Mutations in a nanobody against Bombilactobacillus Prp

The target is the ribosomal processing cysteine protease Prp from Bombilactobacillus, possibly one domain of it: MILAQFWRNKSQQVVALEITGHADAGPYGQDIVCAAVSAVTIGTINSLQQIAHANPQVQEDSEAGGYLKCRVDYQSLTKVQDLIAAQTLMLHCCQTIQAIATNYADFIQVKIEDFSS

The starting binder is a nanobody (VHH) of 123 residues: EVQLVESGGGLVQAGGSLRLFCAASGFPFRFYAMAWLRQAPGKRREWVATIGAFGSTFYADSVKDRFTISRDNAKNTVSLQMNSLKPEDTAIYFCARIAFNGEFRSISGIDYWGQGTQVTVSS

Predicted structure:
């Protein structure tokens, strides 16, 4: 079971994500869900750097491969276009992973929590 | 023709509150970050607060926790709630639009501002 957790600030912007669990104990279809979630999250992190010029804080366990956390500090950005891009990328990631979970509920659970900062 | 019209200024005692309003027209308001600036007598214009297109807020250190910027995209308005006012908050306050490629926490990103509204805080 994959757990995807997202946090939102008071202004309802997604500021962090955390992916835990992996598909090594499941059927072949669970491997496909794990690959899709990884592609969306890694692609989001790369685009945050390359398109939004953000410097996301990323933690991952590269040996086990079952843990990824990413946090974005919108106050570190300076240009309006970069702020818009970063907020759009994080929202898109959240919405895409929610859509995956709707279709593959046996393999992935999504939680959204409000952060008070 | 971009128009930014400020209102709500006035005279208030120290410790009091005021709410400023800005009516925006002539551009697609919901896609722009908006700011408040101020200019005290004999001083340079300074950045006060910004609200992003998605509603994120940013404040100068001197007003943080006392001022709240907000927007209403249905009415094309920006507001500035000013609490715990101090005499040093006395200034002309300007509503401002930030260029899409502009810095959002300084005056350098501003491409248009209004005529301003006077706020006077007496001790």
């Amino acid at each position: 079971m994959i757990l995807a957790q997202f946090w939102r600030n008071k202004s309802q912007q997604v500021v962090a994500l955390e992916i835990t669990g992996h598909a090594d104990a499941g059927p072949y279809g669970q491997d496909i869900v794990c690959a899709a979630v990884s592609a969306v999250t890694i692609g989001t992190i790369n685009s945050l750097q390359q398109i939004a010029h953000a410097n996301p804080q990323v933690q991952e366990d590269s040996e086990a491969g079952g843990y990824l956390k990413c946090r974005v500090d919108y106050q570190s950005l300076t240009k309006v276009q970069d702020l818009i891009a970063a907020q759009t990328l994080m929202l898109h990631c959240c919405q895409t992973i929610q859509a995956i979970a709707t279709n593959y509920a046996d393999f992935i659970q999504v939680k959204i929590e409000d952060f008070s900062s | 023709e971009v128009q930014l019209v400020e209102s709500g200024g006035g005279l208030v005692q120290a410790g009091g509150s005021l709410r400023l309003f800005c009516a925006a027209s002539g551009f697609p308001f919901r896609f722009y970050a908006m700011a408040w600036l101020r200019q005290a007598p004999g001083k340079r214009r300074e950045w006060v607060a910004t609200i992003g297109a998605f509603g994120s807020t940013f404040y100068a250190d001197s007003v943080k926790d006392r001022f709240t910027i907000s927007r209403d995209n249905a009415k094309n308005t920006v507001s500035l709630q000013m609490n715990s006012l101090k005499p040093e908050d006395t200034a002309i306050y300007f509503c401002a639009r930030i260029a899409f490629n502009g810095e959002f926490r300084s005056i350098s990103g501003i491409d248009y501002w209004g005529q301003g509204t006077q706020v006077t805080v007496s001790s």

The site is a largely helical stretch of the target from Tyr74 to Thr88, with a loop at Leu77 to Lys79, together with nearby Asn9, Ser11 and Gln13. The binder's CDR3 loop runs along target residues 75 to 84, its CDR2 lies by Gln13, Ile84 and Gln87, and its CDR1 touches Val80. Numbering is sequential along each chain and follows no antibody scheme.

All structures and outcomes here are computed: a score for the predicted interface settles each comparison, and nothing is measured in an assay. Every variant is a mutated copy of the running best, which at first is the starting binder.

1. Binder Ser56, in CDR2, hydrogen-bonds to target Gln87. What does S56T do? Prediction: The variant is inferior by the score, and the start remains the running best. It cannot be placed reliably on the target. Threonine keeps the hydroxyl, so its added methyl may fit awkwardly in the interface as it stands.

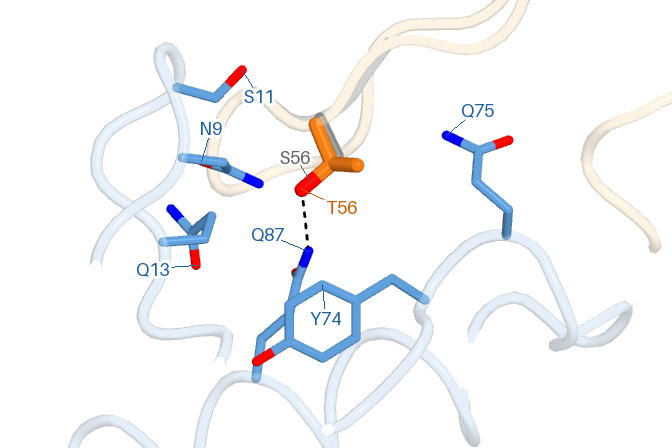
S56T near target Ser11, Gln13 and Gln87, with the old side chain gray, the new one orange and target residues blue. Throughout, dashed lines are the polar contacts of just the one model drawn; only those that persist from model to model count as bonds in the text.

2. Binder Glu103, in CDR3, only grazes target Thr78 and Lys79. Does it matter if E103D shortens the side chain while keeping its charge? Prediction: By the score this variant is inferior, and it is set aside. No dependable binding arrangement emerges, and the glutamate's faint contacts do not explain the loss.

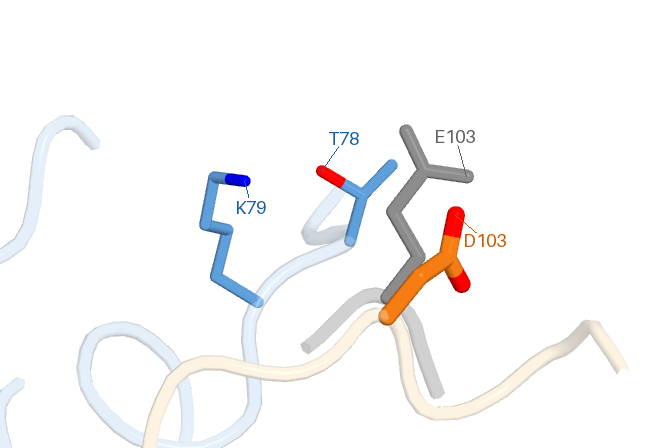
E103D beside target Thr78 and Lys79.

3. What if E103R reverses the charge of that same glutamate, at the edge of target Thr78 and Lys79? Prediction: The variant is about level with the running best, which stays in place. The binder sits differently, with its Arg103 hydrogen-bonding to the backbone of target Glu63. Because the arrangement has changed, the tie says little about how arginine suits the original one.

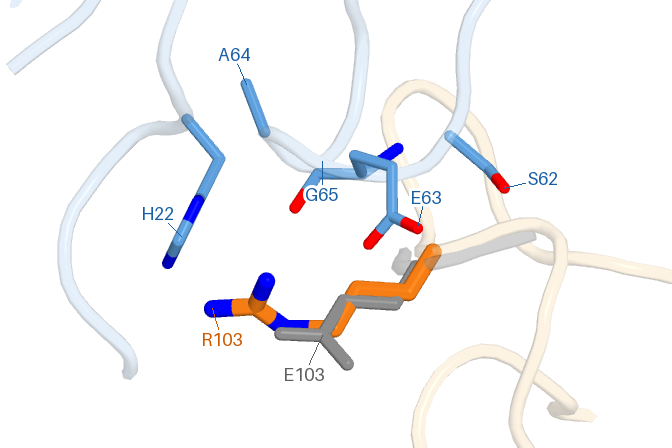
E103R near target His22, Ser62 and Glu63, with the old binder laid onto the new pose.

4. Binder Phe104, in CDR3, rests against target Leu77, Thr78, Lys79, Val80 and Leu83, and its backbone hydrogen-bonds to that of Thr78. What follows when F104G removes the side chain? Prediction: The result is inferior by the score, so phenylalanine stays. The binder's position becomes uncertain. Glycine probably leaves a hydrophobic patch uncovered and loosens a backbone that needs to pair with the target's.

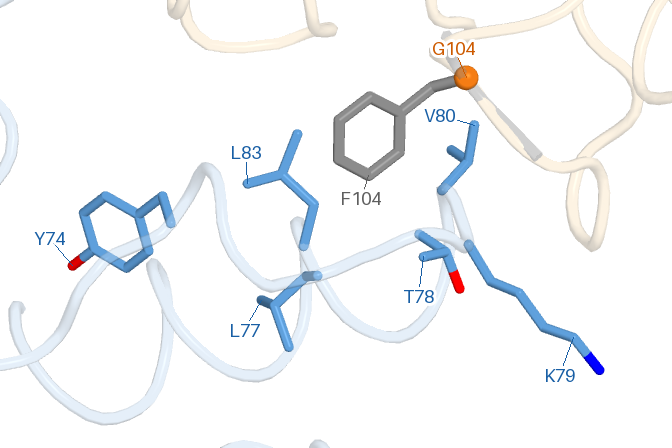
F104G among target Leu77, Val80 and Leu83, with the variant laid onto the earlier design's pose.

5. Back at binder Ser56, the partner of target Gln87, how does the nonpolar, branched replacement S56V fare? Prediction: Valine is inferior by the score and is not kept. The complex has no trustworthy geometry. A valine side chain cannot hydrogen-bond to the glutamine's amide, which plausibly contributes.

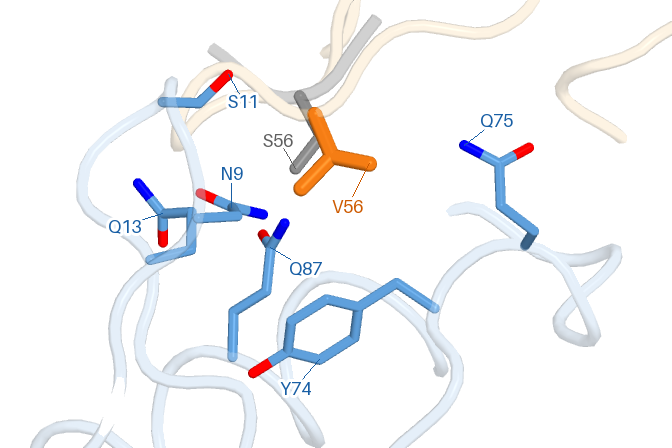
S56V near target Asn9, Gln13 and Gln87.

6. And S56A, which adds no bulk but removes the hydroxyl that reaches target Gln87? Prediction: This too is inferior by the score, leaving the running best unchanged. Again the binder finds no clear placement. Since both a small and a larger nonpolar residue lose ground, the position seems to prefer a hydrogen-bonding group.

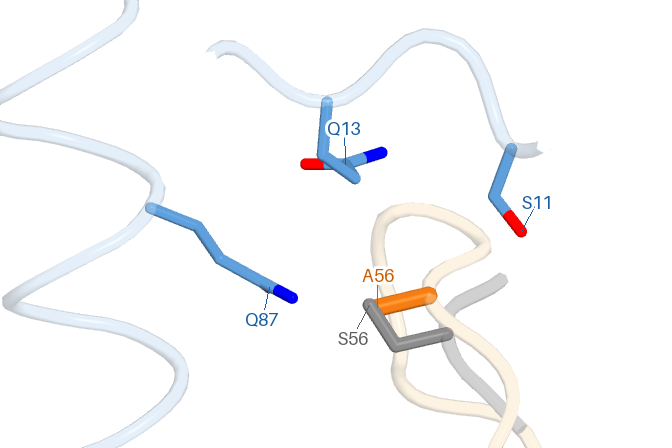
S56A with target Ser11, Gln13 and Gln87.

7. Binder Phe100, in CDR3, leans on target Gln81 and Ile84 and shares a main-chain hydrogen bond with Gln81. What comes of enlarging its ring with F100W? Prediction: The score rates the variant inferior, and it is dropped. Its contacts cannot be read with confidence. The indole may be too bulky where the loop passes close to the target helix.

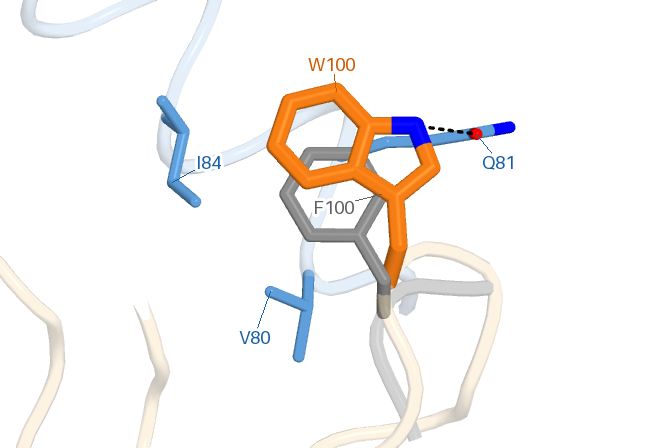
F100W beside target Val80, Gln81 and Ile84.

8. Binder Ala33, in CDR1, touches target Val80; binder Phe100 meets target Gln81 and Ile84; and binder Arg105, in CDR3, hydrogen-bonds to the target backbone at Gln75 and Leu77. What does A33K+F100V+R105Y do? Prediction: The combination is inferior by the score, so the start holds. No reliable complex is modelled. Lysine may crowd a nonpolar contact, or tyrosine may forfeit the arginine's bonds, but this variant cannot separate the causes.

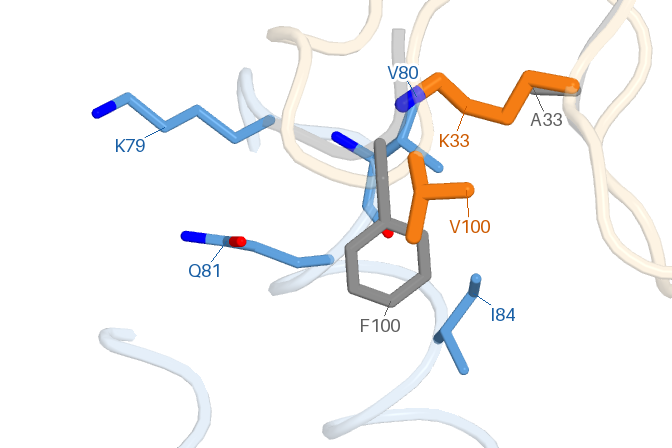
F100V and A33K near target Val80, Gln81 and Ile84, with the variant laid onto the earlier design's pose.

9. Binder Ala53, in CDR2, touches target Ile84; binder Ser56 bonds to target Gln87; and binder Phe100 lies against target Gln81 and Ile84. How does A53V+S56T+F100P compare? Prediction: It is superior by the score and becomes the running best, carrying all three mutations forward. Val53 still contacts target Ile84, and Thr56 bonds to target Gln87. Pro100 keeps the backbone bond to target Gln81 but gives up the ring's packing. Valine may fill its space more snugly, and proline may steady CDR3. S56T alone is inferior, so its companions probably supply the gain or change its effect, though neither can be credited individually.

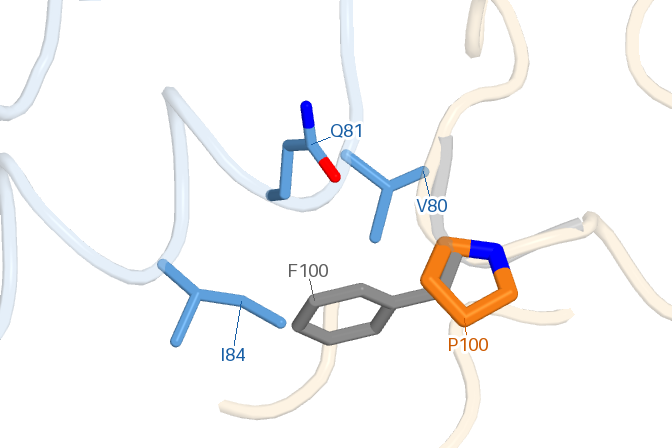
F100P beside target Val80, Gln81 and Ile84.

10. Binder Phe54, in CDR2, now covers target Gln13, Ile84 and Gln87, and its backbone bonds to Gln13. What happens with the small, polar substitution F54S? Prediction: The variant is far inferior by the score and is discarded. It has no well-defined place on the target. The likely cost is the ring's broad packing surface, which serine cannot supply.

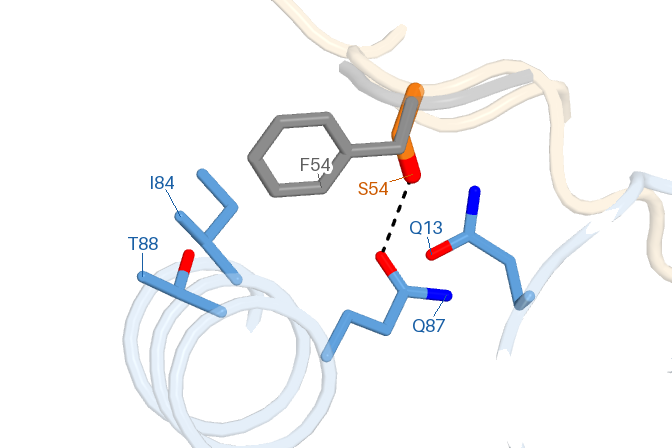
F54S with target Gln13, Ile84, Gln87 and Thr88.

11. Binder Arg105 hydrogen-bonds to the backbone of target Gln75 and Leu77. What does R105Y do as a single mutation? Prediction: Tyrosine is far inferior by the score, and arginine stays. The modelled docking becomes unreliable. Arginine's flexible chain ends in several hydrogen-bond donors suited to backbone carbonyls, an arrangement that a rigid phenol probably cannot copy.

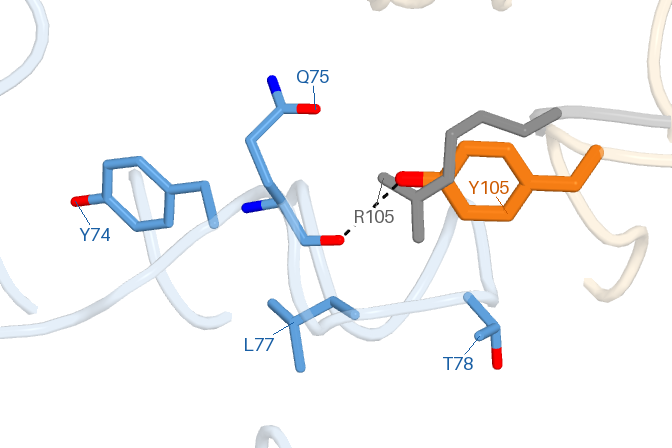
R105Y near target Tyr74, Gln75, Leu77 and Thr78.

12. Binder Val53 sits against target Ile84. How does the longer hydrophobic side chain of V53L fare? Prediction: By the score it is far inferior, so valine is retained. No convincing complex results. Both alanine and valine make this contact, which suggests a shallow space that leucine overfills.

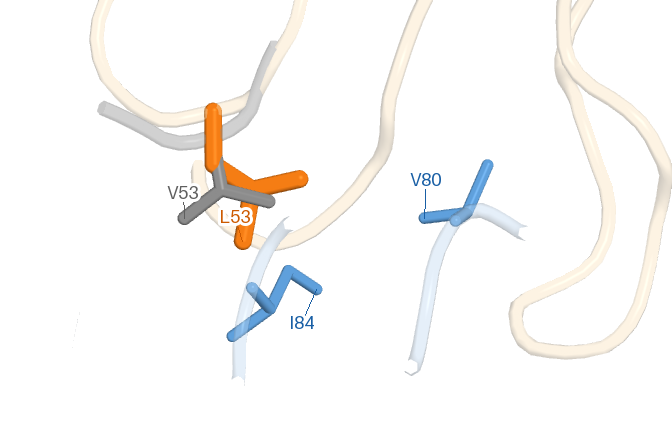
V53L beside target Val80 and Ile84.

13. Binder Gly102, in CDR3, pairs its backbone with that of target Val80. What if G102E gives it an acidic side chain? Prediction: The outcome is far inferior by the score, and glycine remains. The binder's placement is left in doubt. Glycine can adopt backbone angles that strain other residues, so the cause may be a distorted loop more than a direct clash with the target.

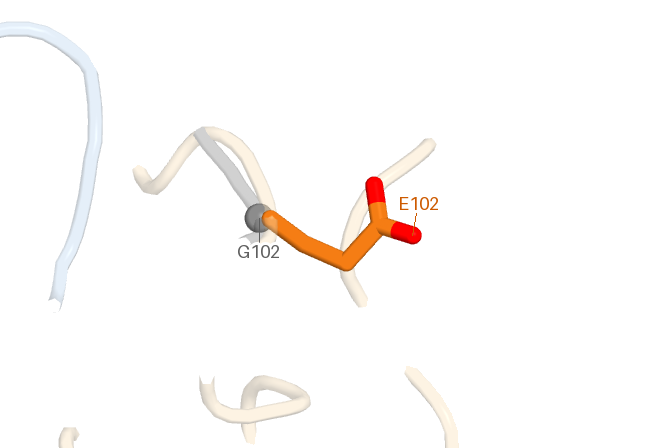
G102E, with no target residue close enough to be drawn.

14. Binder Pro100 shares a backbone bond with target Gln81. Nearby, binder Asn101 brushes target Lys79 and Gln81, and binder Glu103 brushes target Thr78 and Lys79. What does P100W+N101S+E103S bring? Prediction: This variant is far inferior by the score, and none of it is kept. Its interface is too uncertain to describe. Losing proline's rigidity for tryptophan's bulk is a plausible cause, consistent with F100W, but the serines may also contribute.

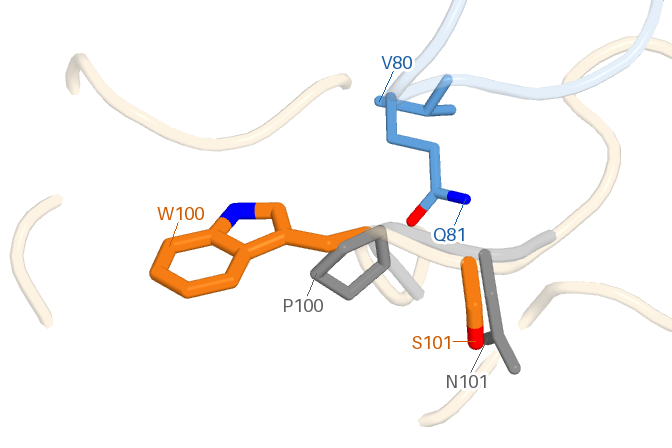
P100W and N101S near target Val80 and Gln81.

15. Binder Thr56 hydrogen-bonds to target Gln87. What is the effect of placing a negative charge there with T56D? Prediction: Aspartate is superior by the score, and this variant takes over as the running best. Asp56 keeps the bond to target Gln87, while the backbone of binder Gly55 loses its bond to target Ser11. A carboxylate may be a better acceptor for the glutamine's amide, though the contacts alone do not account for the gain.

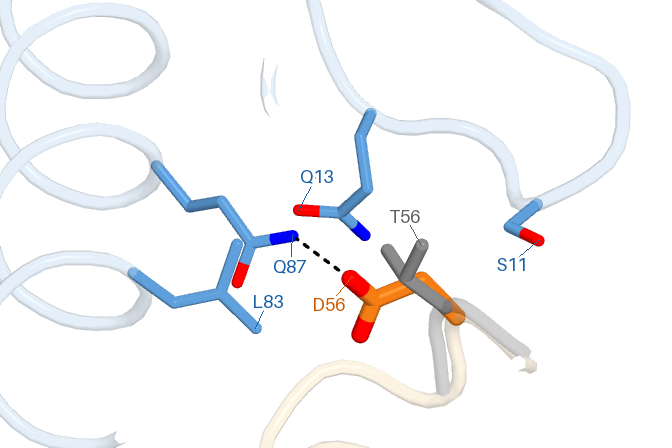
T56D with target Ser11, Gln13, Leu83 and Gln87.

16. Binder Arg105 now bonds to the side chain of target Gln75 as well as to the target backbone at Gln75 and Leu77. How does R105Y do in this setting? Prediction: Once more it is far inferior by the score, and the running best stands. No secure placement is found. The same result in two backgrounds strengthens the inference that arginine's hydrogen bonds anchor this end of CDR3.

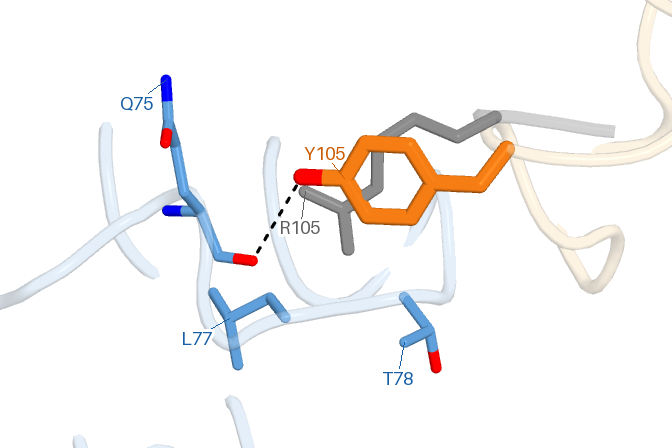
R105Y beside target Gln75, Leu77 and Thr78.

17. Binder Phe104 still lies on target Leu77, Thr78, Lys79, Val80 and Leu83, with a backbone bond to Thr78. What happens when F104L trades its ring for an aliphatic side chain? Prediction: The variant is superior by the score and becomes the running best. Leu104 keeps all those contacts, and the differences appear in CDR2. Binder Asp56 adds a hydrogen bond to target Asn9, and the backbones of binder Gly55 and Thr57 gain bonds to target Ser11 and Gln75, respectively. Binder Phe54 loses its backbone bond to target Gln13. Leucine, unlike glycine, still covers the hydrophobic patch, and its smaller size may let CDR2 settle differently.

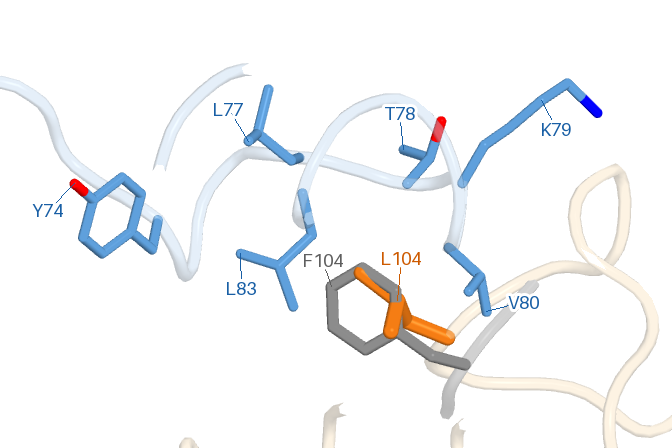
F104L among target Leu77, Thr78, Lys79, Val80 and Leu83.

The overall best is variant 17, which differs from the start by A53V+S56D+F100P+F104L: EVQLVESGGGLVQAGGSLRLFCAASGFPFRFYAMAWLRQAPGKRREWVATIGVFGDTFYADSVKDRFTISRDNAKNTVSLQMNSLKPEDTAIYFCARIAPNGELRSISGIDYWGQGTQVTVSS

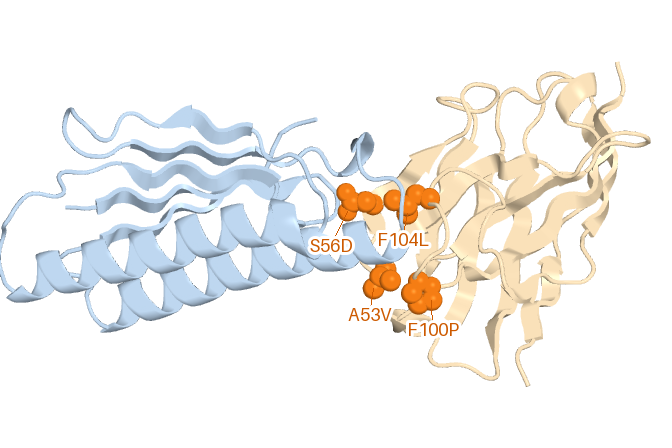
The whole final complex, with the target pale blue, the binder pale orange and the side chains that differ from the start shown as orange spheres.

This design is far superior to the start by the score. Its interface is predicted with moderate confidence, and whether it really binds is unknown.

What, then, does this target want from a binder? In CDR3, the predictions favor a loop whose Pro100, Gly102 and Leu104 pair backbone to backbone with target Gln81, Val80 and Thr78. Position 104 calls for a hydrophobic side chain, with leucine preferred to phenylalanine, and position 105 for arginine, which reaches the target backbone at Gln75 and Leu77. Binder Ala33 and Ile98 pack around target Val80, and binder Phe58 covers target Gln75 and Leu83, although none of these is tested alone.

In CDR2, the predictions favor a compact hydrophobic residue at 53 against target Ile84, phenylalanine at 54, and a hydrogen-bonding side chain at 56, where aspartate reaches target Asn9 and Gln87. Binder Val53 and Pro100 arrive together, so their separate benefits remain uncertain.

The predictions weigh against leucine at 53, tryptophan at 100, nonpolar residues at 56, glutamate at 102, aspartate at 103 and tyrosine at 105, and against stripping the packing side chain from 54 or 104. Overall they favor closely fitted hydrophobic groups around target Val80, Leu83 and Ile84, bordered by hydrogen bonds to the target's exposed backbone and amide side chains.